User: The target is a viral tail collar fiber, with this sequence: MITDTLRNLIVDYIVTQVVGGDLGLGGNSASPNATTLDVPLSLSASNYTISAVATDENVLEIKMVVPFGNITGKTIREMGVFDDASFTNMLTRINFDGVGPFSATGDLEILIIMEVE

The starting minibinder is: EDILDFEKPEGEGILFRIYIPQKNEDPQTIYNIFLYIDLEGNETKEMRKYILTKEEFEEFEKKRKKRR

Modelled complex:
């Protein structure tokens, strides 16, 4: 169906597009048409790091780290990956049942391993 | 037992393996999320929570890195 060459091209392209990240408190709704997080924290670029790297021909790794101060006392239910730091285009929105709350440490790490099959 | 063992659906699509370690005191909490999206846009999602001792967490990290 799709070739290994295409899988690698997709991975390389996605790596170039992972620039911004945000977290949210949203109600864990699933929507294939979503363009924003449900309840975004609207993190500024100085309040997190996000990076992406190809780790195999069909695999990339995205790592987002949010130091405390922006997540203390919060339960995170969504994460968004964006093509710029102003959140112009949301590339993916990941919903989950909730992580947190943080009270004593403010270092949230999200490691995403994306495989193109 | 094997916290890396999510059942992967057969076929083409995009698979997300998401690890969220909360690096608290011993024991450590890890959230693992498996998300698979096929070519038709159908999603399969599973989330698991693990509470690991320091030794178990170090073993988990070694296995995860070795699978790469």
């Amino acid at each position: 169906m799709i070739t290994d060459t295409l899988r690698n091209l997709i991975v390389d392209y996605i790596v170039t597009q992972v620039v911004g990240g945000d977290l949210g408190l949203g109600g864990n709704s699933a929507s294939p048409n979503a363009t924003t997080l449900d309840v975004p924290l609207s993190l500024s670029a100085s309040n997190y790091t996000i990076s992406a790297v190809a780790t195999d021909e069909n695999v990339l790794e995205i790592k987002m780290v949010v130091p405390f101060g922006n997540i203390t006392g919060k339960t995170i239910r969504e994460m968004g990956v964006f093509d710029d730091a102003s959140f112009t285009n949301m590339l993916t929105r990941i919903n989950f049942d909730g992580v947190g709350p943080f009270s004593a440490t403010g270092d949230l790490e999200i490691l995403i391993i994306m495989e193109v099959e | 037992e094997d916290i890396l063992d999510f059942e992967k659906p057969e076929g083409e699509g995009i698979l997300f393996r998401i690890y969220i370690p909360q690096k608290n005191e011993d024991p450590q909490t890890i959230y693992n999320i498996f998300l698979y999206i096929d070519l038709e846009g159908n999603e399969t999602k599973e989330m698991r929570k693990y509470i690991l001792t320091k030794e178990e967490f170090e073993e988990f990290e070694k296995k995860r890195k070795k699978r790469r």

All structures and effects on binding here are computed, and none has been tested experimentally.

Binder R17, on the first strand, has a backbone hydrogen bond with target I113 and a salt bridge with E115. What happens to binding with R17V?

Reply: Predicted binding is roughly unchanged, so the starting sequence remains the working design. Valine keeps the backbone bond, and the lost salt bridge appears dispensable.

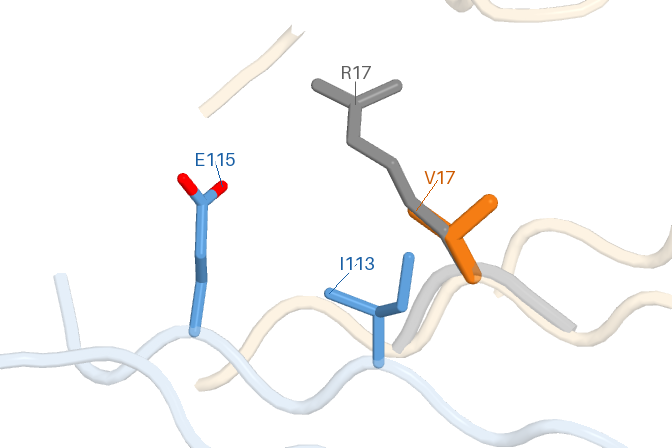
R17V near target I113 and E115, with the old side chain gray, the new one orange and target residues blue. In every panel, a dashed line is a polar contact in that particular model; the text goes by what most predictions agree on, which may be fewer bonds.

User: Binder loop residue I3 has no steady contact, loop residue K23 pairs with target E109, and third-strand M47 rests against target F96 and D97. Is binding impaired by I3P, K23L and M47Q together?

Reply: No, it's predicted to be enhanced, and this becomes the working design. L23 lies against target D107 and E109, with a backbone bond to D107. Q47 hydrogen-bonds to the D97 backbone, while P3 makes no lasting contact. The new bonds may help, but no single mutation can be credited.

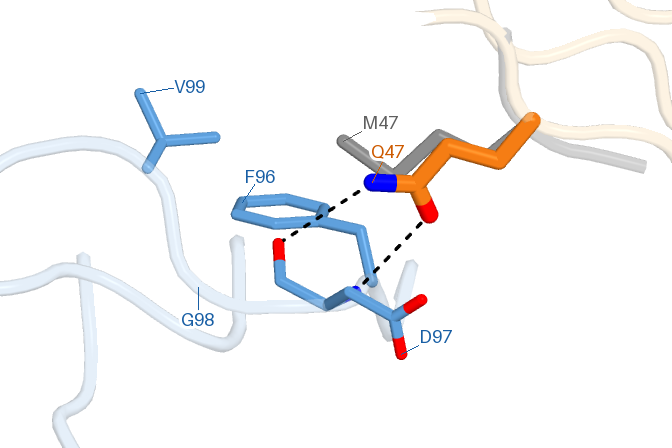
M47Q beside target F96, D97, G98 and V99.

User: Binder loop residue E12 touches target M1 and E117 and pairs with R7. Is the E12S variant a stronger binder?

Reply: No, it's expected to bind about as well, and E12 stays. Serine bonds to the target's E117 backbone, perhaps offsetting the lost contacts.

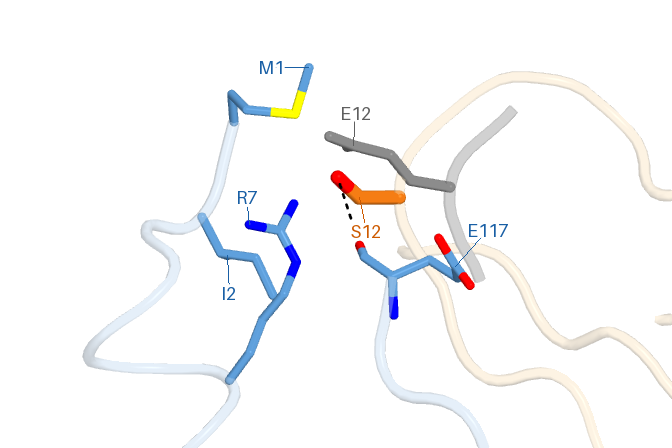
E12S with target M1, I2, R7 and E117.

User: Binder F16, on the first strand, packs against target I112 and M114. Verdict on F16Y?

Reply: Neutral in the prediction, so it isn't kept. Tyrosine retains that packing, touches target I94 and hydrogen-bonds to T92, without evident benefit.

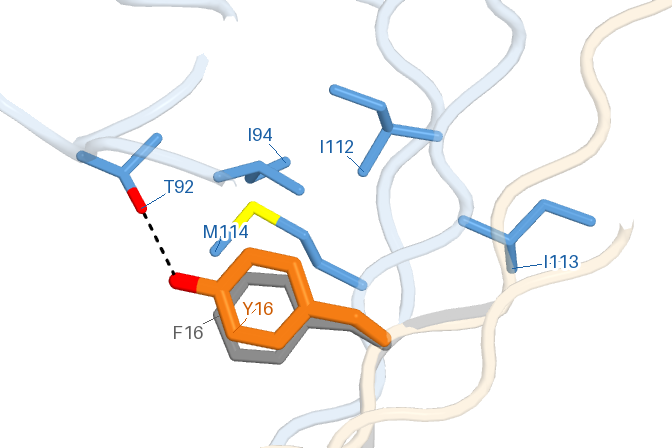
F16Y among target T92, I94, I112 and M114.

User: Binder F57 sits in the helix, with no steady target contact. Does F57Y improve affinity?

Reply: Yes, predicted affinity improves, and Y57 joins the working design. It makes no steady contact either, so the interface doesn't explain the gain.

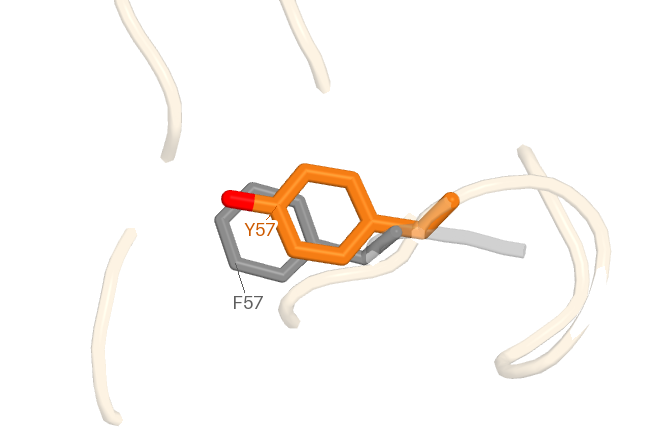
F57Y, with no target residue near enough to be drawn.

User: Binder Y19, on the first strand, backbone-bonds with target L111 and covers L111 and I113. Binder Q47 touches target F96 and D97, bonding to the latter's backbone. How do Y19R and Q47Y affect the bound state?

Reply: The modelled bound state is greatly destabilised, and both are dropped. No reliable pose emerges. Arginine may suit that hydrophobic patch poorly, but either mutation could be responsible.

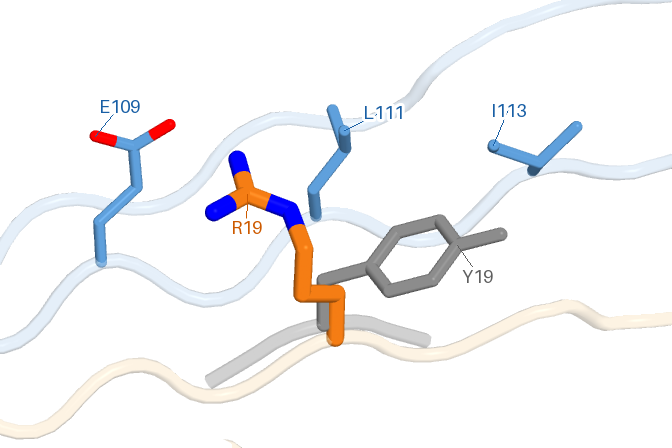
Y19R near target E109, L111 and I113.

User: Binder L15, on the first strand, touches and backbone-bonds with target E115. What happens if we combine L15I with Q47N, at the site beside target D97?

Reply: Predicted binding gets much weaker, and neither is kept. Again the binder can't be placed with confidence. Both of these variants replace Q47, which casts suspicion on that change without isolating it.

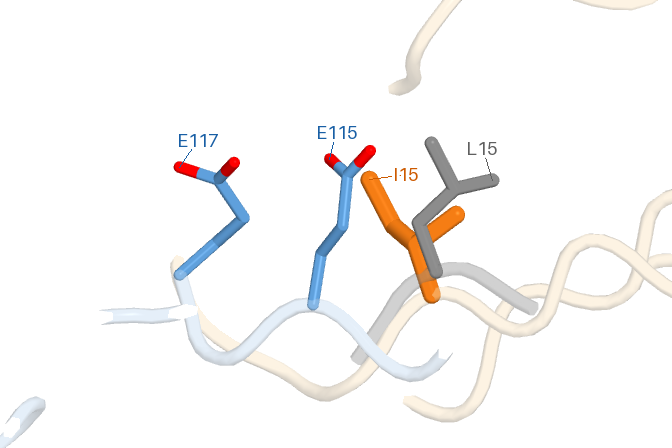
L15I beside target E115 and E117.

User: Binder Y31, on the second strand, leans on target V99. Is binding impaired by Y31E?

Reply: Yes, the prediction shows it impaired, so Y31 stays. Glutamate still reaches V99, but a charged group is probably a poor substitute for a ring against valine.

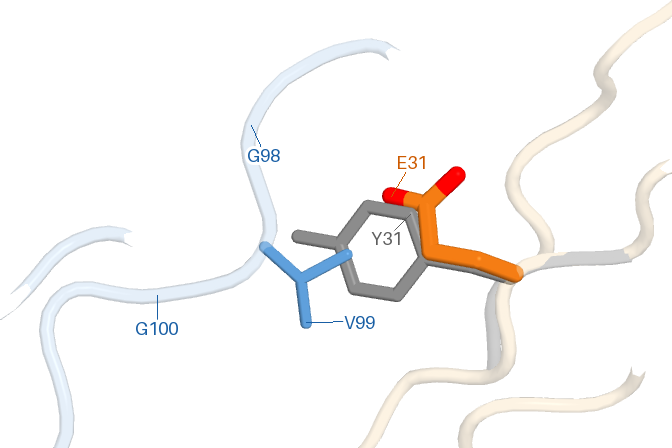
Y31E near target G98, V99 and G100.

User: Binder P21, on the first strand, only grazes target D107 and E109. Is the P21K variant a stronger binder?

Reply: Yes, it's predicted to be far stronger and becomes the working design. K21 packs against target E109, forming a salt bridge and a backbone hydrogen bond. Proline lacks a backbone NH, so replacing it probably extends the strand pairing. Binder Q22 also gains bonds to target S103 and G106, while binder N24 and E25 lose contacts.

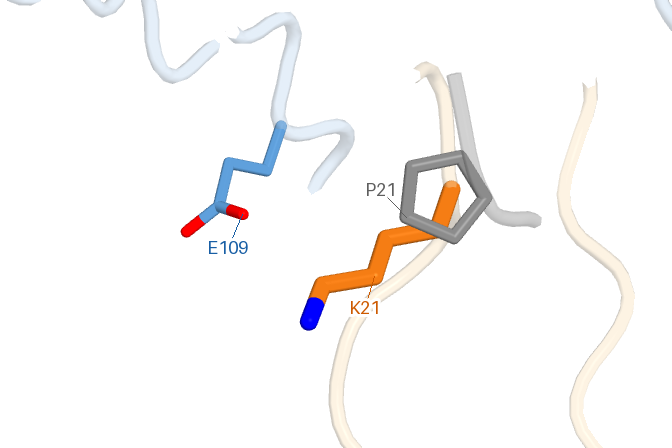
P21K beside target E109.

User: On the binder's first strand, G13 backbone-bonds with target E117, and Y19 covers target L111 and I113. Verdict on G13A with Y19L?

Reply: Detrimental in the model, so both are dropped. Their backbone bonds survive, but L19 no longer reaches I113, and the salt bridge from binder E12 to target R7 disappears. Reduced hydrophobic coverage may be the cause, though alanine could contribute.

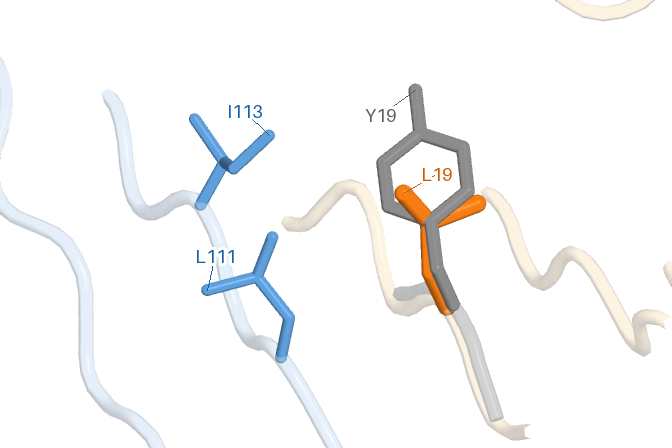
Y19L against target L111 and I113.

User: Binder Q22 ends the first strand, touching target F102 and G106 and hydrogen-bonding to S103 and G106. Does Q22R improve affinity?

Reply: No, predicted affinity drops, and Q22 stays. Arginine keeps the packing but none of those bonds, suggesting that glutamine's amide fits this target loop better.

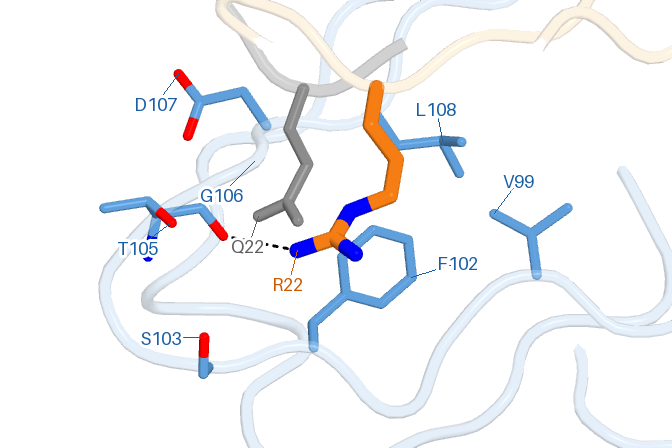
Q22R near target F102, S103 and G106.

User: Binder F16 and I18 both touch target I94 and I112, with F16 also reaching M114. Further along that strand, I20 contacts target F96, V99, L108 and I110. What do F16Y, I18F and I20Q do to the bound state?

Reply: It's predicted to be strongly destabilised, and none is kept. Y16 bonds to target T92 but leaves I112, F18 keeps isoleucine's partners, and Q20 loses F96 and L108. A polar amide in that hydrophobic cluster is a plausible cause, although crowding by F18 can't be excluded.

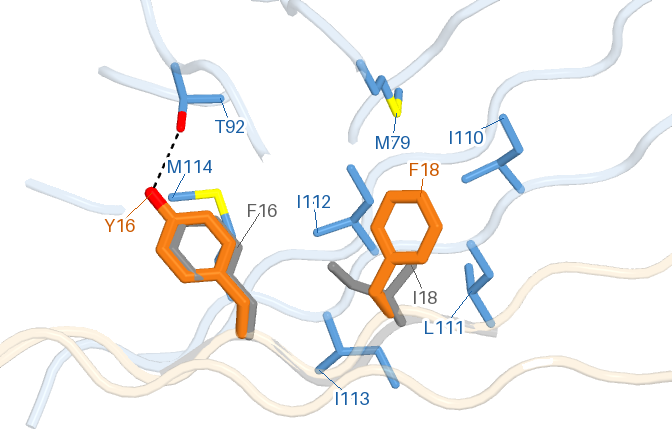
F16Y and I18F near target T92, I110, I112 and M114.

User: Binder K21 pairs with target E109, and binder L23 lies against target D107 and E109. What happens with K21Y and L23N?

Reply: Computed binding gets weaker, so the working design stands. Both keep their backbone bonds and hydrogen-bond to E109, but the salt bridge and the packing against D107 are gone. Neutral hydrogen bonds apparently don't make up for those losses.

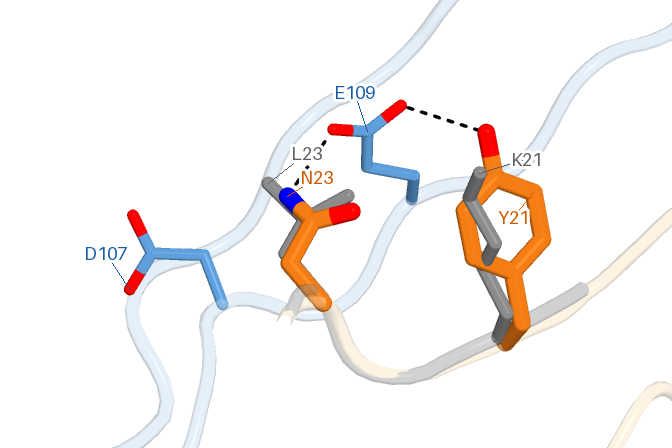
K21Y and L23N beside target D107 and E109.

User: Binder Y36, on the second strand, just brushes target E117. Is binding impaired by Y36F?

Reply: No, predicted binding is preserved, though the mutation isn't adopted here. Phenylalanine settles against E117, and the hydroxyl seems unnecessary.

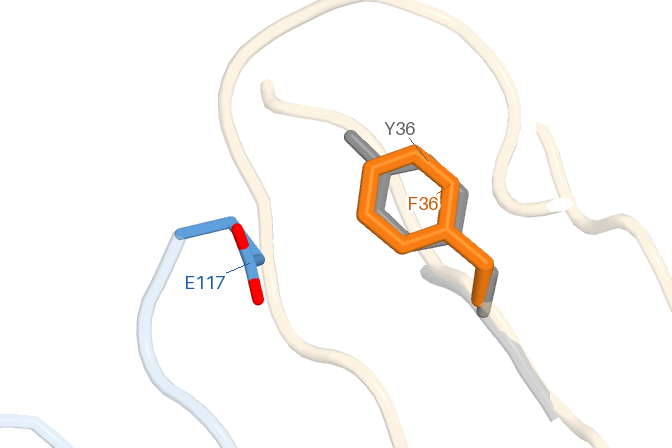
Y36F beside target E117.

User: Binder F16 touches target I94, I112 and M114, while binder Y31 touches target V99 and now bonds to the G100 backbone. Is a variant with F16Y and Y31L a stronger binder?

Reply: No, it's modelled as weaker and is set aside. Y16 gains the T92 bond but loses I94. L31 touches F96 and V99 without bonding to G100, and binder K21 loses its salt bridge. F16Y alone is neutral in an earlier design, so suspicion falls on losing the ring at 31.

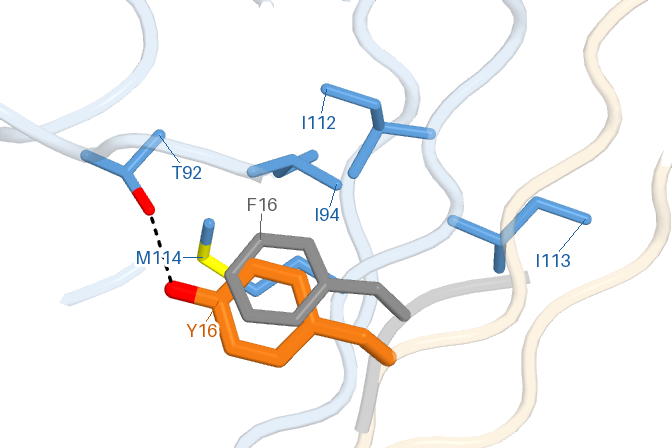
F16Y with target T92, I94, I112 and M114.

User: Binder loop residue F6 has no steady contact, and binder Y36 hardly meets target E117. Verdict on F6Y with Y36F?

Reply: Beneficial by prediction, and both enter the working design. F36 packs against E117, binder K8 loses its salt bridge there, and Y6 makes no lasting contact. Since Y36F alone is neutral, the gain seems to need F6Y, alone or in combination, but the contacts don't show why.

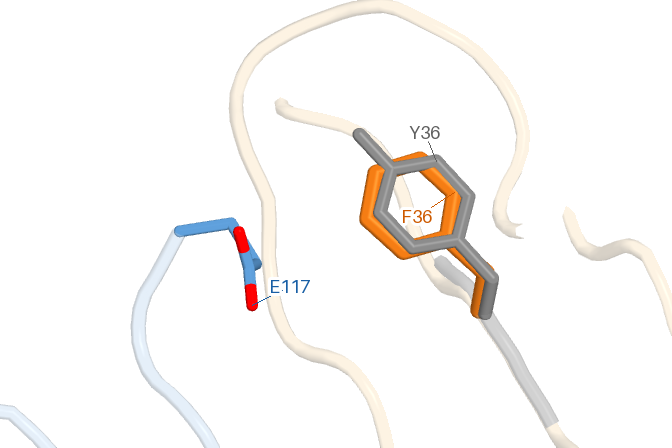
Y36F next to target E117.

User: Binder Y31 still touches target V99 and bonds to the G100 backbone. Does Y31F improve affinity?

Reply: No, predicted affinity is steady, and Y31 stays. Phenylalanine keeps V99 and loses the bond. Alongside the glutamate and leucine variants, this suggests the ring matters more than the hydroxyl.

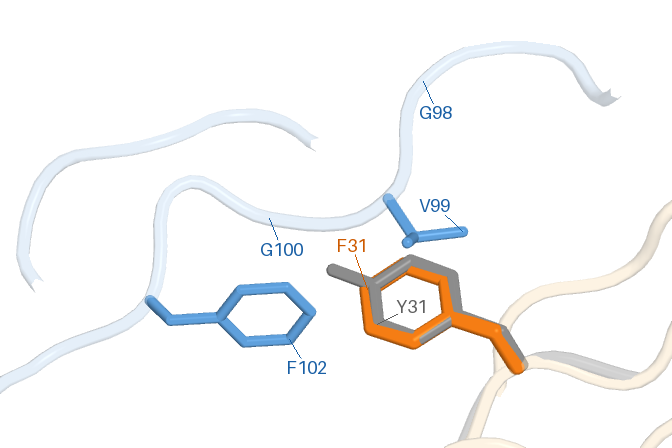
Y31F near target V99, G100 and F102.

User: Which design is best overall?

Reply: The one carrying I3P, F6Y, P21K, K23L, Y36F, M47Q and F57Y. It has a confidently modelled interface and is predicted to bind far better than the start.

Its sequence is: EDPLDYEKPEGEGILFRIYIKQLNEDPQTIYNIFLFIDLEGNETKEQRKYILTKEEYEEFEKKRKKRR

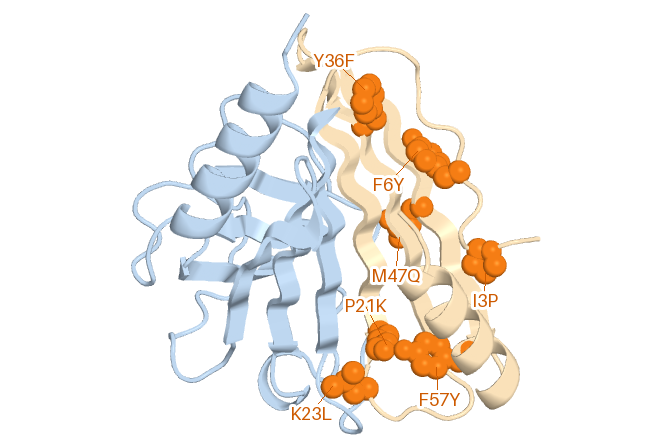
The final complex, with the target pale blue, the binder pale orange and side chains that differ from the start as orange spheres.

User: What does this target want from a binder?

Reply: The predictions favor backbone pairing along target residues D107 to E117, supplied by the odd-numbered binder positions from 13 to 23. Binder F16, I18 and I20 provide hydrophobic side chains for target I94, F96, V99, I110, I112 and M114. Aromatic rings are favored at binder 19, over target L111 and I113, and at 31, against V99.

Among polar residues, the models favor binder K21 opposite target E109, Q22 beside S103 and G106, and Q47 at the D97 backbone. The binder's salt bridges from 12 and 17 each look dispensable, while tyrosines at 6 and 57 accompany gains that the contacts leave unexplained.

The predictions argue against proline at 21, arginine at 22 and glutamate at 31. On evidence from combined mutations only, they also discourage a polar residue at 20, losing the ring at 19, and tyrosine or asparagine at 47.